The target is a DUF4259 domain-containing protein from Acaryochloris.

Target sequence: MGAWGYGNFENDDAMDWVADLEGYSDDGMIIDTLNTIIDQADDYPEAPECSGAVVAAEAVAALLGEPHEDCPDEIDAWVEERTSPSATLVAKARQAVEVIMSNSELKDLWQESEDFEAWQSSLEDLLTRLPY

Starting binder: RRLSEAEKAELYRRLMDALLRGDYATFYAVAYRYGDDRTARLVDRMRARGPIPRGQARWLVRRFLRRLAA

The two are predicted to dock like this:
Amino acid sequence: MGAWGYGNFENDDAMDWVADLEGYSDDGMIIDTLNTIIDQADDYPEAPECSGAVVAAEAVAALLGEPHEDCPDEIDAWVEERTSPSATLVAKARQAVEVIMSNSELKDLWQESEDFEAWQSSLEDLLTRLPY
Amino acid sequence: RRLSEAEKAELYRRLMDALLRGDYATFYAVAYRYGDDRTARLVDRMRARGPIPRGQARWLVRRFLRRLAA
Repeated sequence: MGAWGYGNFENDDAMDWVADLEGYSDDGMIIDTLNTIIDQADDYPEAPECSGAVVAAEAVAALLGEPHEDCPDEIDAWVEERTSPSATLVAKARQAVEVIMSNSELKDLWQESEDFEAWQSSLEDLLTRLPY
Repeated sequence: RRLSEAEKAELYRRLMDALLRGDYATFYAVAYRYGDDRTARLVDRMRARGPIPRGQARWLVRRFLRRLAA
């Protein structure tokens, strides 16, 4: 799966995740995606799963009323019909992002590029929109 | 200068049609007119990987138009 930029939505895995979300009426896909990373925290999470989990965390930020400026319309539309996320879901989103930033294939791939600091900044921005 | 909602809707249609036809020259001309170098670089990277899928094109055009309003 390829990327065309360092931003959280600028890759094929992100777009595939967004397309799949449209088929869900609840937050089950978000929960499952985040849990995949959390459950594999000591097992070097793979880049495609990490990219999906970053978008899942962005969906949580959007549910909080803090969507990324570049958030796909599909997420905005999905969010409009839903209530604020639980504190537990917000905590899962933060935990998954922190795992990705510390120990993941996605981190190691970006660390080899000239865009590593920009990639880190994108995730740090996301964490500021996920309280705690 | 800010664009009206009607002007944005027409630009959306024009840019989507151009991207889906592979008429990147039209897209670059618009991006450069509004000084949006980042969007031009994104198109470069996306098209290098083959024809741009409709969903990715929609994301790109919507992103571009939102930033014109900012």

Every verdict on binding is a prediction drawn from a computed structure, with nothing measured.

Could the binder mutations D17->P, G55->V and Q56->Y boost predicted binding? Only Q56, on helix 4, steadily touches the target, resting against its W4 and hydrogen bonding to its D12.

Result: No, binding is predicted to weaken, and the starting design remains the running best. The candidate cannot be placed reliably on the target. Proline may disrupt helix 1, or tyrosine may crowd the interface.

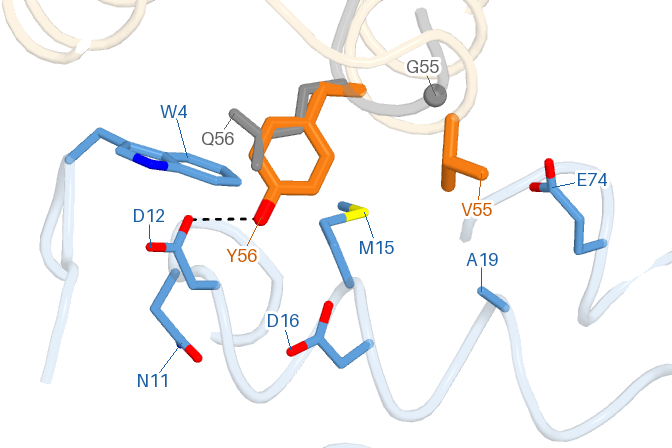
Q56->Y and G55->V near target W4, D12 and M15, with old side chains gray, new ones orange and target residues blue. Dashes in these pictures mark polar contacts in a single prediction; the discussion ignores those that don't recur across predictions.

True or false: compared with the running best, Q56->N, R63->Q and R66->F change predicted binding very little. Along helix 4, Q56 meets target W4 and D12, R63 forms a salt bridge with target D70, and R66 engages target D73 and the C71 backbone.

Result: False; modelled binding deteriorates, and no dependable arrangement emerges. Removing positive charges opposite an acidic stretch is a plausible cause, though the shorter side chain at 56 may contribute.

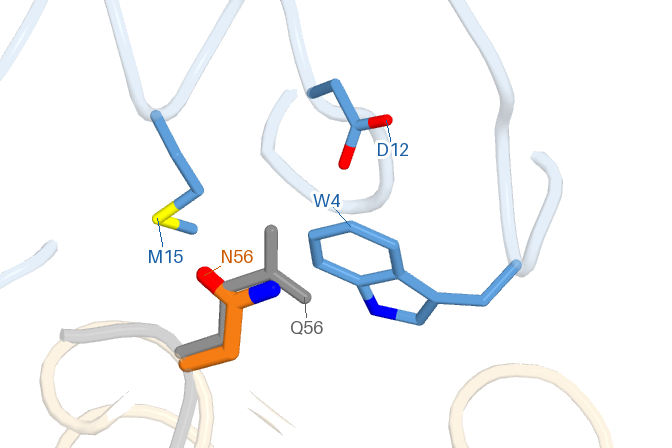
Q56->N laid onto the earlier pose, beside target W4, D12 and M15.

Does M46->L sacrifice predicted binding strength? This helix 3 methionine lies against target W4.

Result: Yes, computed strength falls, and the leucine's contacts are uncertain. Both residues are hydrophobic, so branched leucine may simply fit these surroundings less well than flexible methionine.

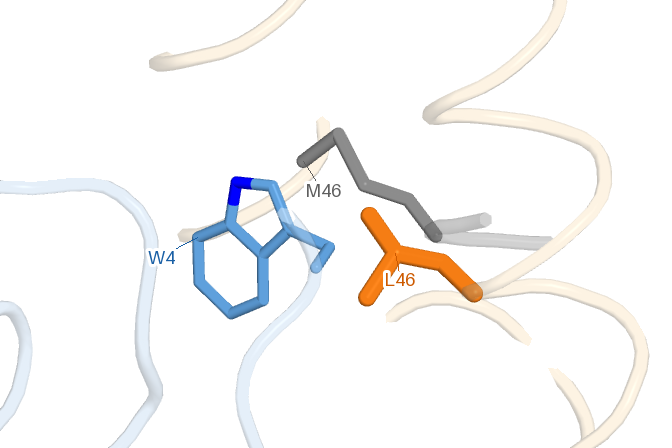
M46->L beside target W4.

Is R63->L expected to make the binder stickier? The arginine both leans on target D70 and pairs with its charge.

Result: No, it is predicted to be less sticky, with no clear placement. Leucine cannot form a salt bridge, so this lone mutation suggests that the charge pairing matters.

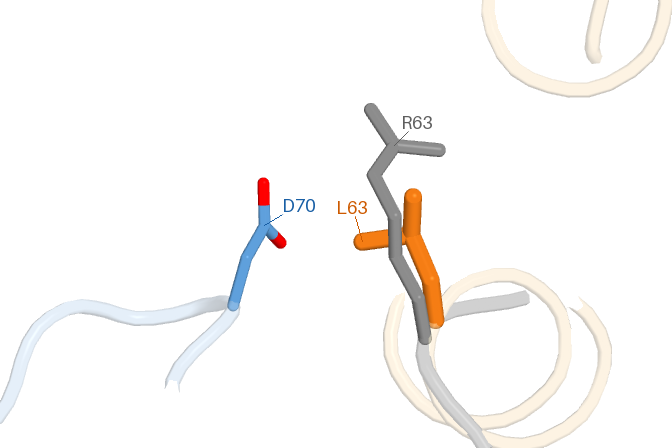
R63->L laid onto the earlier pose, beside target D70.

After M46->Q, is the binder predicted to bind more or less avidly? The mutation again replaces the methionine touching target W4.

Result: Less avidly, the prediction suggests, and the bound arrangement is unresolved. Glutamine is about as long as methionine, but its polar amide may be a poorer partner for the tryptophan ring here.

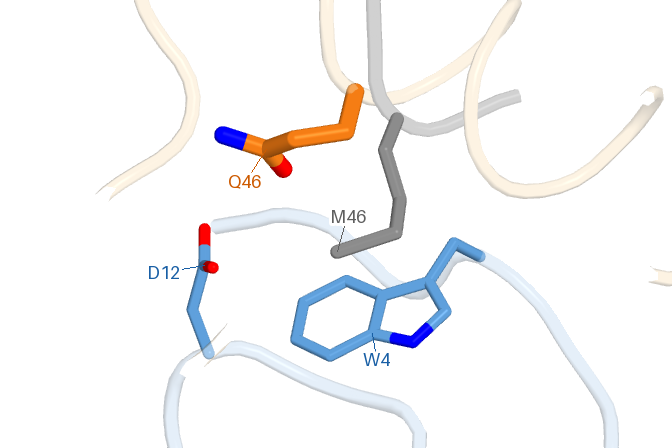
M46->Q near target W4 and D12.

Could R45->K boost predicted binding? On helix 3, R45 lies against target W4 and hydrogen bonds to its backbone.

Result: No, modelled binding stays about level, and the starting design is kept. The lysine's contacts cannot be assigned, but the tie hints that arginine's particular head group adds little here.

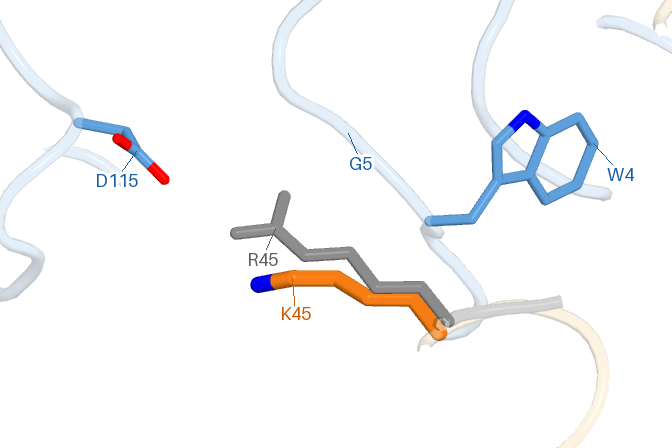
R45->K near target W4, G5 and D115.

True or false: R45->M, M46->L and R54->E together change predicted binding very little. Binder R45 and M46 both touch target W4, while R54 on helix 4 has no steady partner.

Result: False; predicted binding improves greatly, and all three mutations enter the running best. Binder M45 and L46 both settle against target W4. Elsewhere, binder W59 gains packing against target D70, and binder R49 leaves target G2.

A more hydrophobic patch for the tryptophan may outweigh the lost backbone hydrogen bond, although E54 could help without touching the target. Since M46->L loses on its own, its effect appears to depend on its company, or to be outweighed by it.

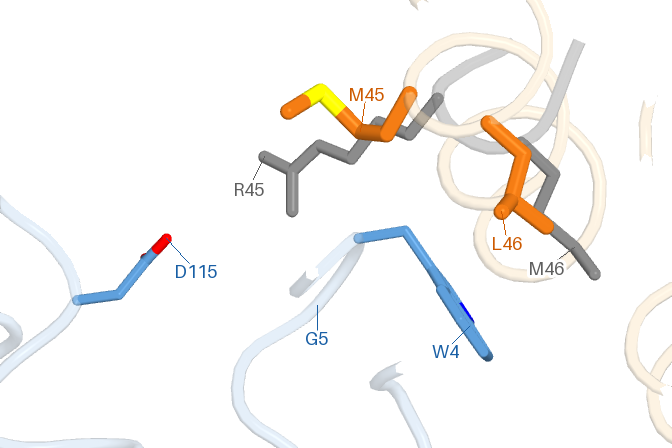
R45->M and M46->L near target W4, G5 and D115.

Do K8->R, L20->A and A31->L sacrifice predicted strength? The first two sit on binder helix 1 and the third on helix 2, all without steady target contact.

Result: No, computed strength improves, and this candidate becomes the running best. The new residues also make no lasting contact, but binder R66 switches its salt bridge from target D73 to D70. The helices may pack differently, though the contacts do not reveal which mutation helps.

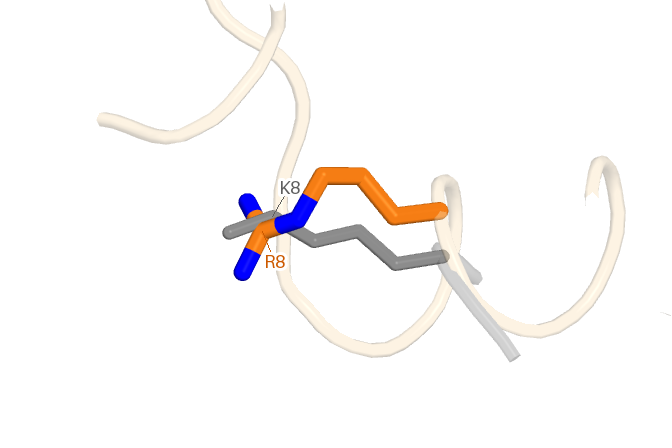
K8->R, with the old binder laid onto the new pose and no target residue close enough to draw.

Are R38->N, L42->H and R58->W expected to make the binder stickier? On helix 3, R38 touches and hydrogen bonds to target Y6 and pairs with target E10, while L42 rests on target W4 and E10. On helix 4, R58 pairs with target E74.

Result: No, it is predicted to be far less sticky, with no trustworthy placement. Neither asparagine nor tryptophan can keep a salt bridge, which may explain the drop, but histidine's share is unknown.

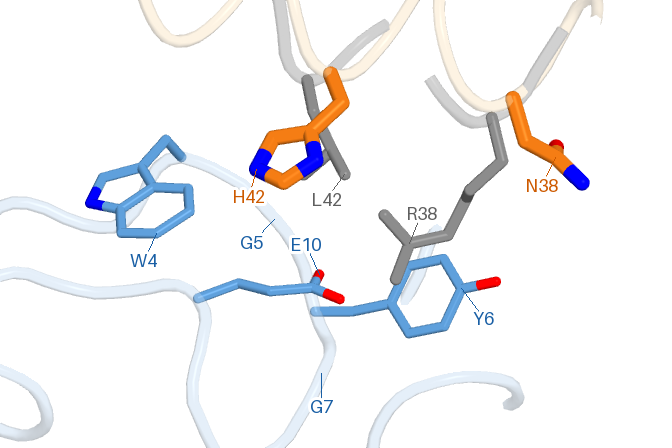
R38->N and L42->H laid onto the earlier pose, near target W4, Y6 and E10.

After R38->Q, R41->H and R49->E, is modelled binding more or less avid? These helix 3 arginines form salt bridges with target E10, D115 and D12, respectively.

Result: Far less avid, by prediction, and the complex is poorly defined. Helix 3 loses positive charge facing an acidic surface, and the new glutamate may also repel target D12.

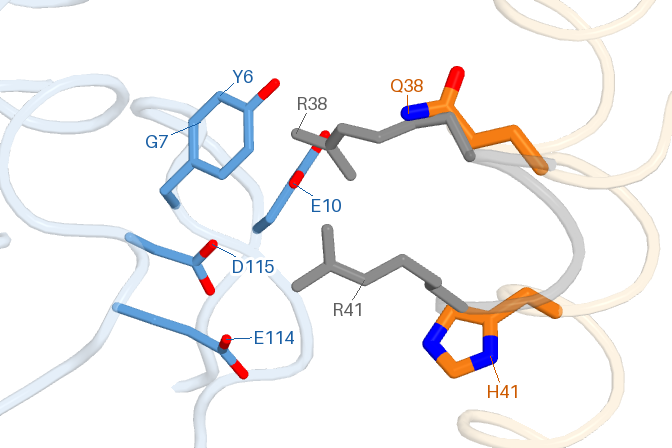
R38->Q and R41->H near target Y6, E10, E114 and D115.

Could L42->V, L46->M and R49->A boost predicted binding? Both binder leucines touch target W4, L42 also meets target E10, and binder R49 pairs with target D12.

Result: No, computed binding drops sharply, leaving the new contacts uncertain. Reshaping the patch around the tryptophan while removing a nearby salt bridge may cost too much, even with the original methionine back at 46.

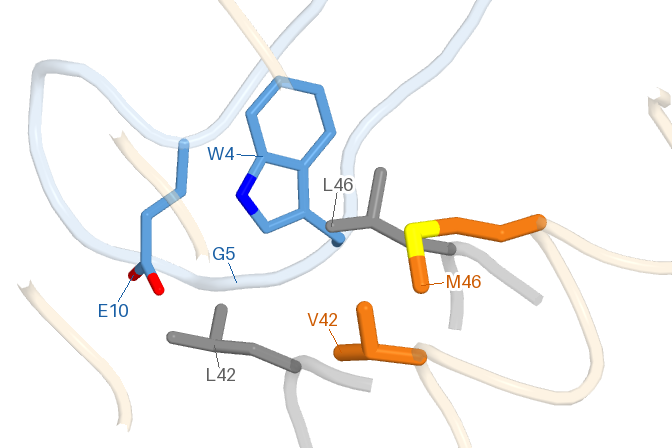
L42->V and L46->M near target W4, G5 and E10.

True or false: R41->K, R63->H and R67->H leave predicted binding nearly unchanged. Binder R41 pairs with target D115, while on helix 4, R63 pairs with target D70 and R67 with target E69 and D70.

Result: False; modelled binding deteriorates badly, and no reliable complex emerges. Lysine keeps its charge, but histidine is shorter and mostly neutral, so weaker attraction to the target's acidic loop is a reasonable guess.

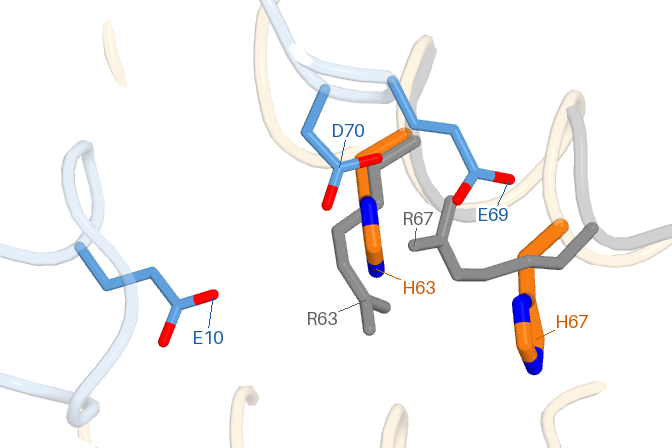
R63->H and R67->H laid onto the earlier pose, near target E10, E69 and D70.

Does R1->P sacrifice predicted strength? The binder's first residue lies in a loop and has no steady contact with the target.

Result: Yes, a great deal of computed strength is lost, and the binder's position becomes uncertain. The contacts offer no explanation.

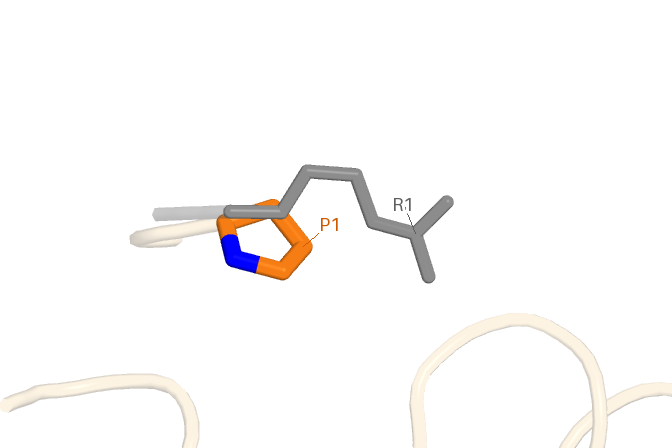
R1->P, with no target residue close enough to draw.

Are Q56->S, W59->D and R63->E expected to make the binder stickier? On helix 4, W59 nestles among target W4, F9, E10, M15, D70 and P72 and hydrogen bonds to the D70 backbone. Binder Q56 meets target W4, D12 and M15, and binder R63 pairs with target D70.

Result: No, it is predicted to be much less sticky and cannot be placed with confidence. Losing the large ring probably leaves a hydrophobic hollow unfilled, while the added negative charges would face an already acidic surface.

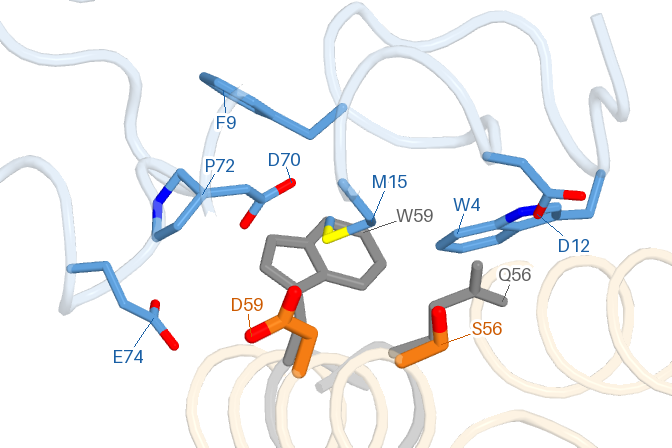
W59->D and Q56->S laid onto the earlier pose, near target W4, F9, M15, D70 and P72.

After F64->A, is the binder predicted to bind more or less avidly? F64 sits on helix 4 without steadily touching the target.

Result: More avidly, according to the prediction, and the mutation joins the running best. The alanine has no steady target partner either, and binder R41 loses its salt bridge to target D115. The contacts do not explain the gain, though removing a bulky ring might let helix 4 settle differently.

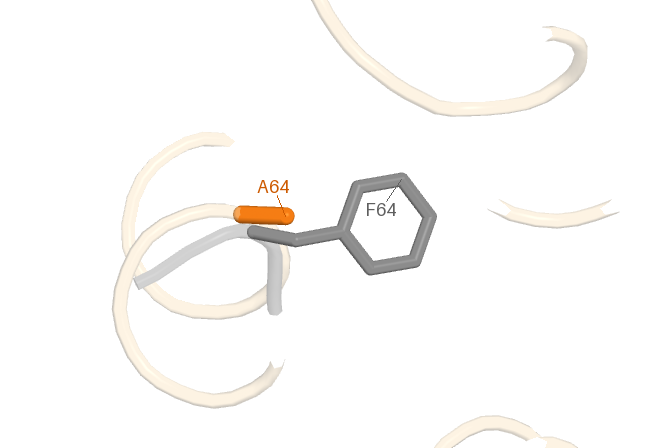
F64->A, with no target residue near enough to show.

Could M45->R, L46->F and Q56->F boost predicted binding? All three binder residues touch target W4, and Q56 also contacts target M15 and hydrogen bonds to target D12.

Result: No, modelled binding falls steeply, with no well-defined arrangement. Two added rings may overcrowd the space around the tryptophan, and restoring arginine at 45 may undo part of the earlier gain.

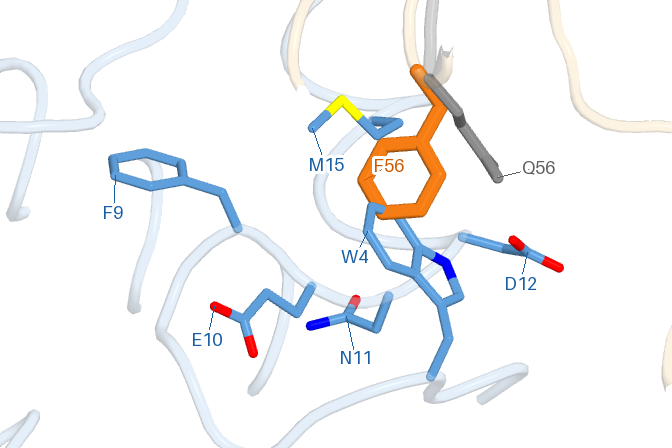
Q56->F laid onto the earlier pose, near target W4, F9, D12 and M15.

True or false: compared with the running best, L42->N, R49->Y and Q56->V change predicted binding very little. Binder L42 touches target W4 and E10, binder R49 pairs with target D12, and binder Q56 meets target W4, D12 and M15.

Result: True; computed binding is about the same, and the running best stands. Binder N42 touches target W4 and hydrogen bonds to its backbone and to target E10. Binder V56 keeps contact with target W4 and M15, while binder Y49, I52 and P53 gather against target M1.

Binder R41 also regains target D115, but binder W59 loses target W4, binder R67 loses its salt bridges, and positions 49 and 56 no longer bond to target D12. The gains seem to offset the losses, suggesting that this surface can be held in more than one way.

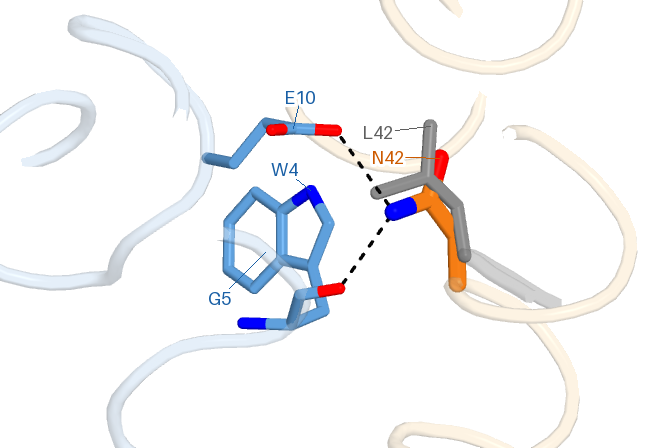
L42->N near target W4, G5 and E10.

The best design overall carries K8->R, L20->A, A31->L, R45->M, M46->L, R54->E and F64->A. Its interface is modelled with confidence, and it is predicted to bind far better than the starting design.

Final binder: RRLSEAERAELYRRLMDALARGDYATFYAVLYRYGDDRTARLVDMLRARGPIPEGQARWLVRRALRRLAA

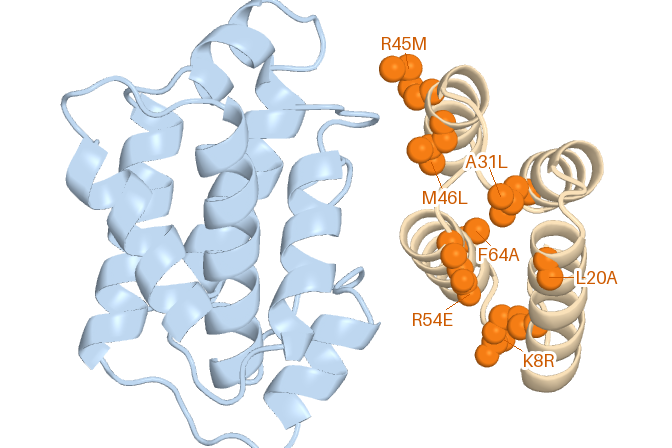
The whole final complex, with the target pale blue, the binder pale orange and side chains that differ from the start as orange spheres.

The predictions favor a binder that surrounds target W4 with a largely hydrophobic patch and meets the nearby acids with positive charge. Binder L42, M45 and L46 supply medium-sized nonpolar side chains from helix 3, though leucine at 46 succeeds only alongside other mutations. From helix 4, W59 spreads its large ring across target W4, F9, M15 and P72, and binder Q56 combines packing with a hydrogen bond to target D12. Asparagine at 42, tyrosine at 49 and valine at 56 are tolerated as a set.

Around this center, the predictions favor arginines. Binder R38 holds target Y6 and E10, and binder R49, R58 and R62 pair with target D12, E74 and D73, respectively. Binder R63, R66 and R67 line the target's loop at E69 and D70. Of these arginines, only R63 has its value supported by a lone mutation.

The predictions argue against stripping several of these charges at once, placing acids opposite the target's acids, replacing binder W59 with a small charged residue, or adding aromatic bulk at 46 and 56, although each warning rests on combined mutations. Positions without target contacts also deserve attention: alanine at 64 improves predicted binding, while proline at 1 greatly weakens it.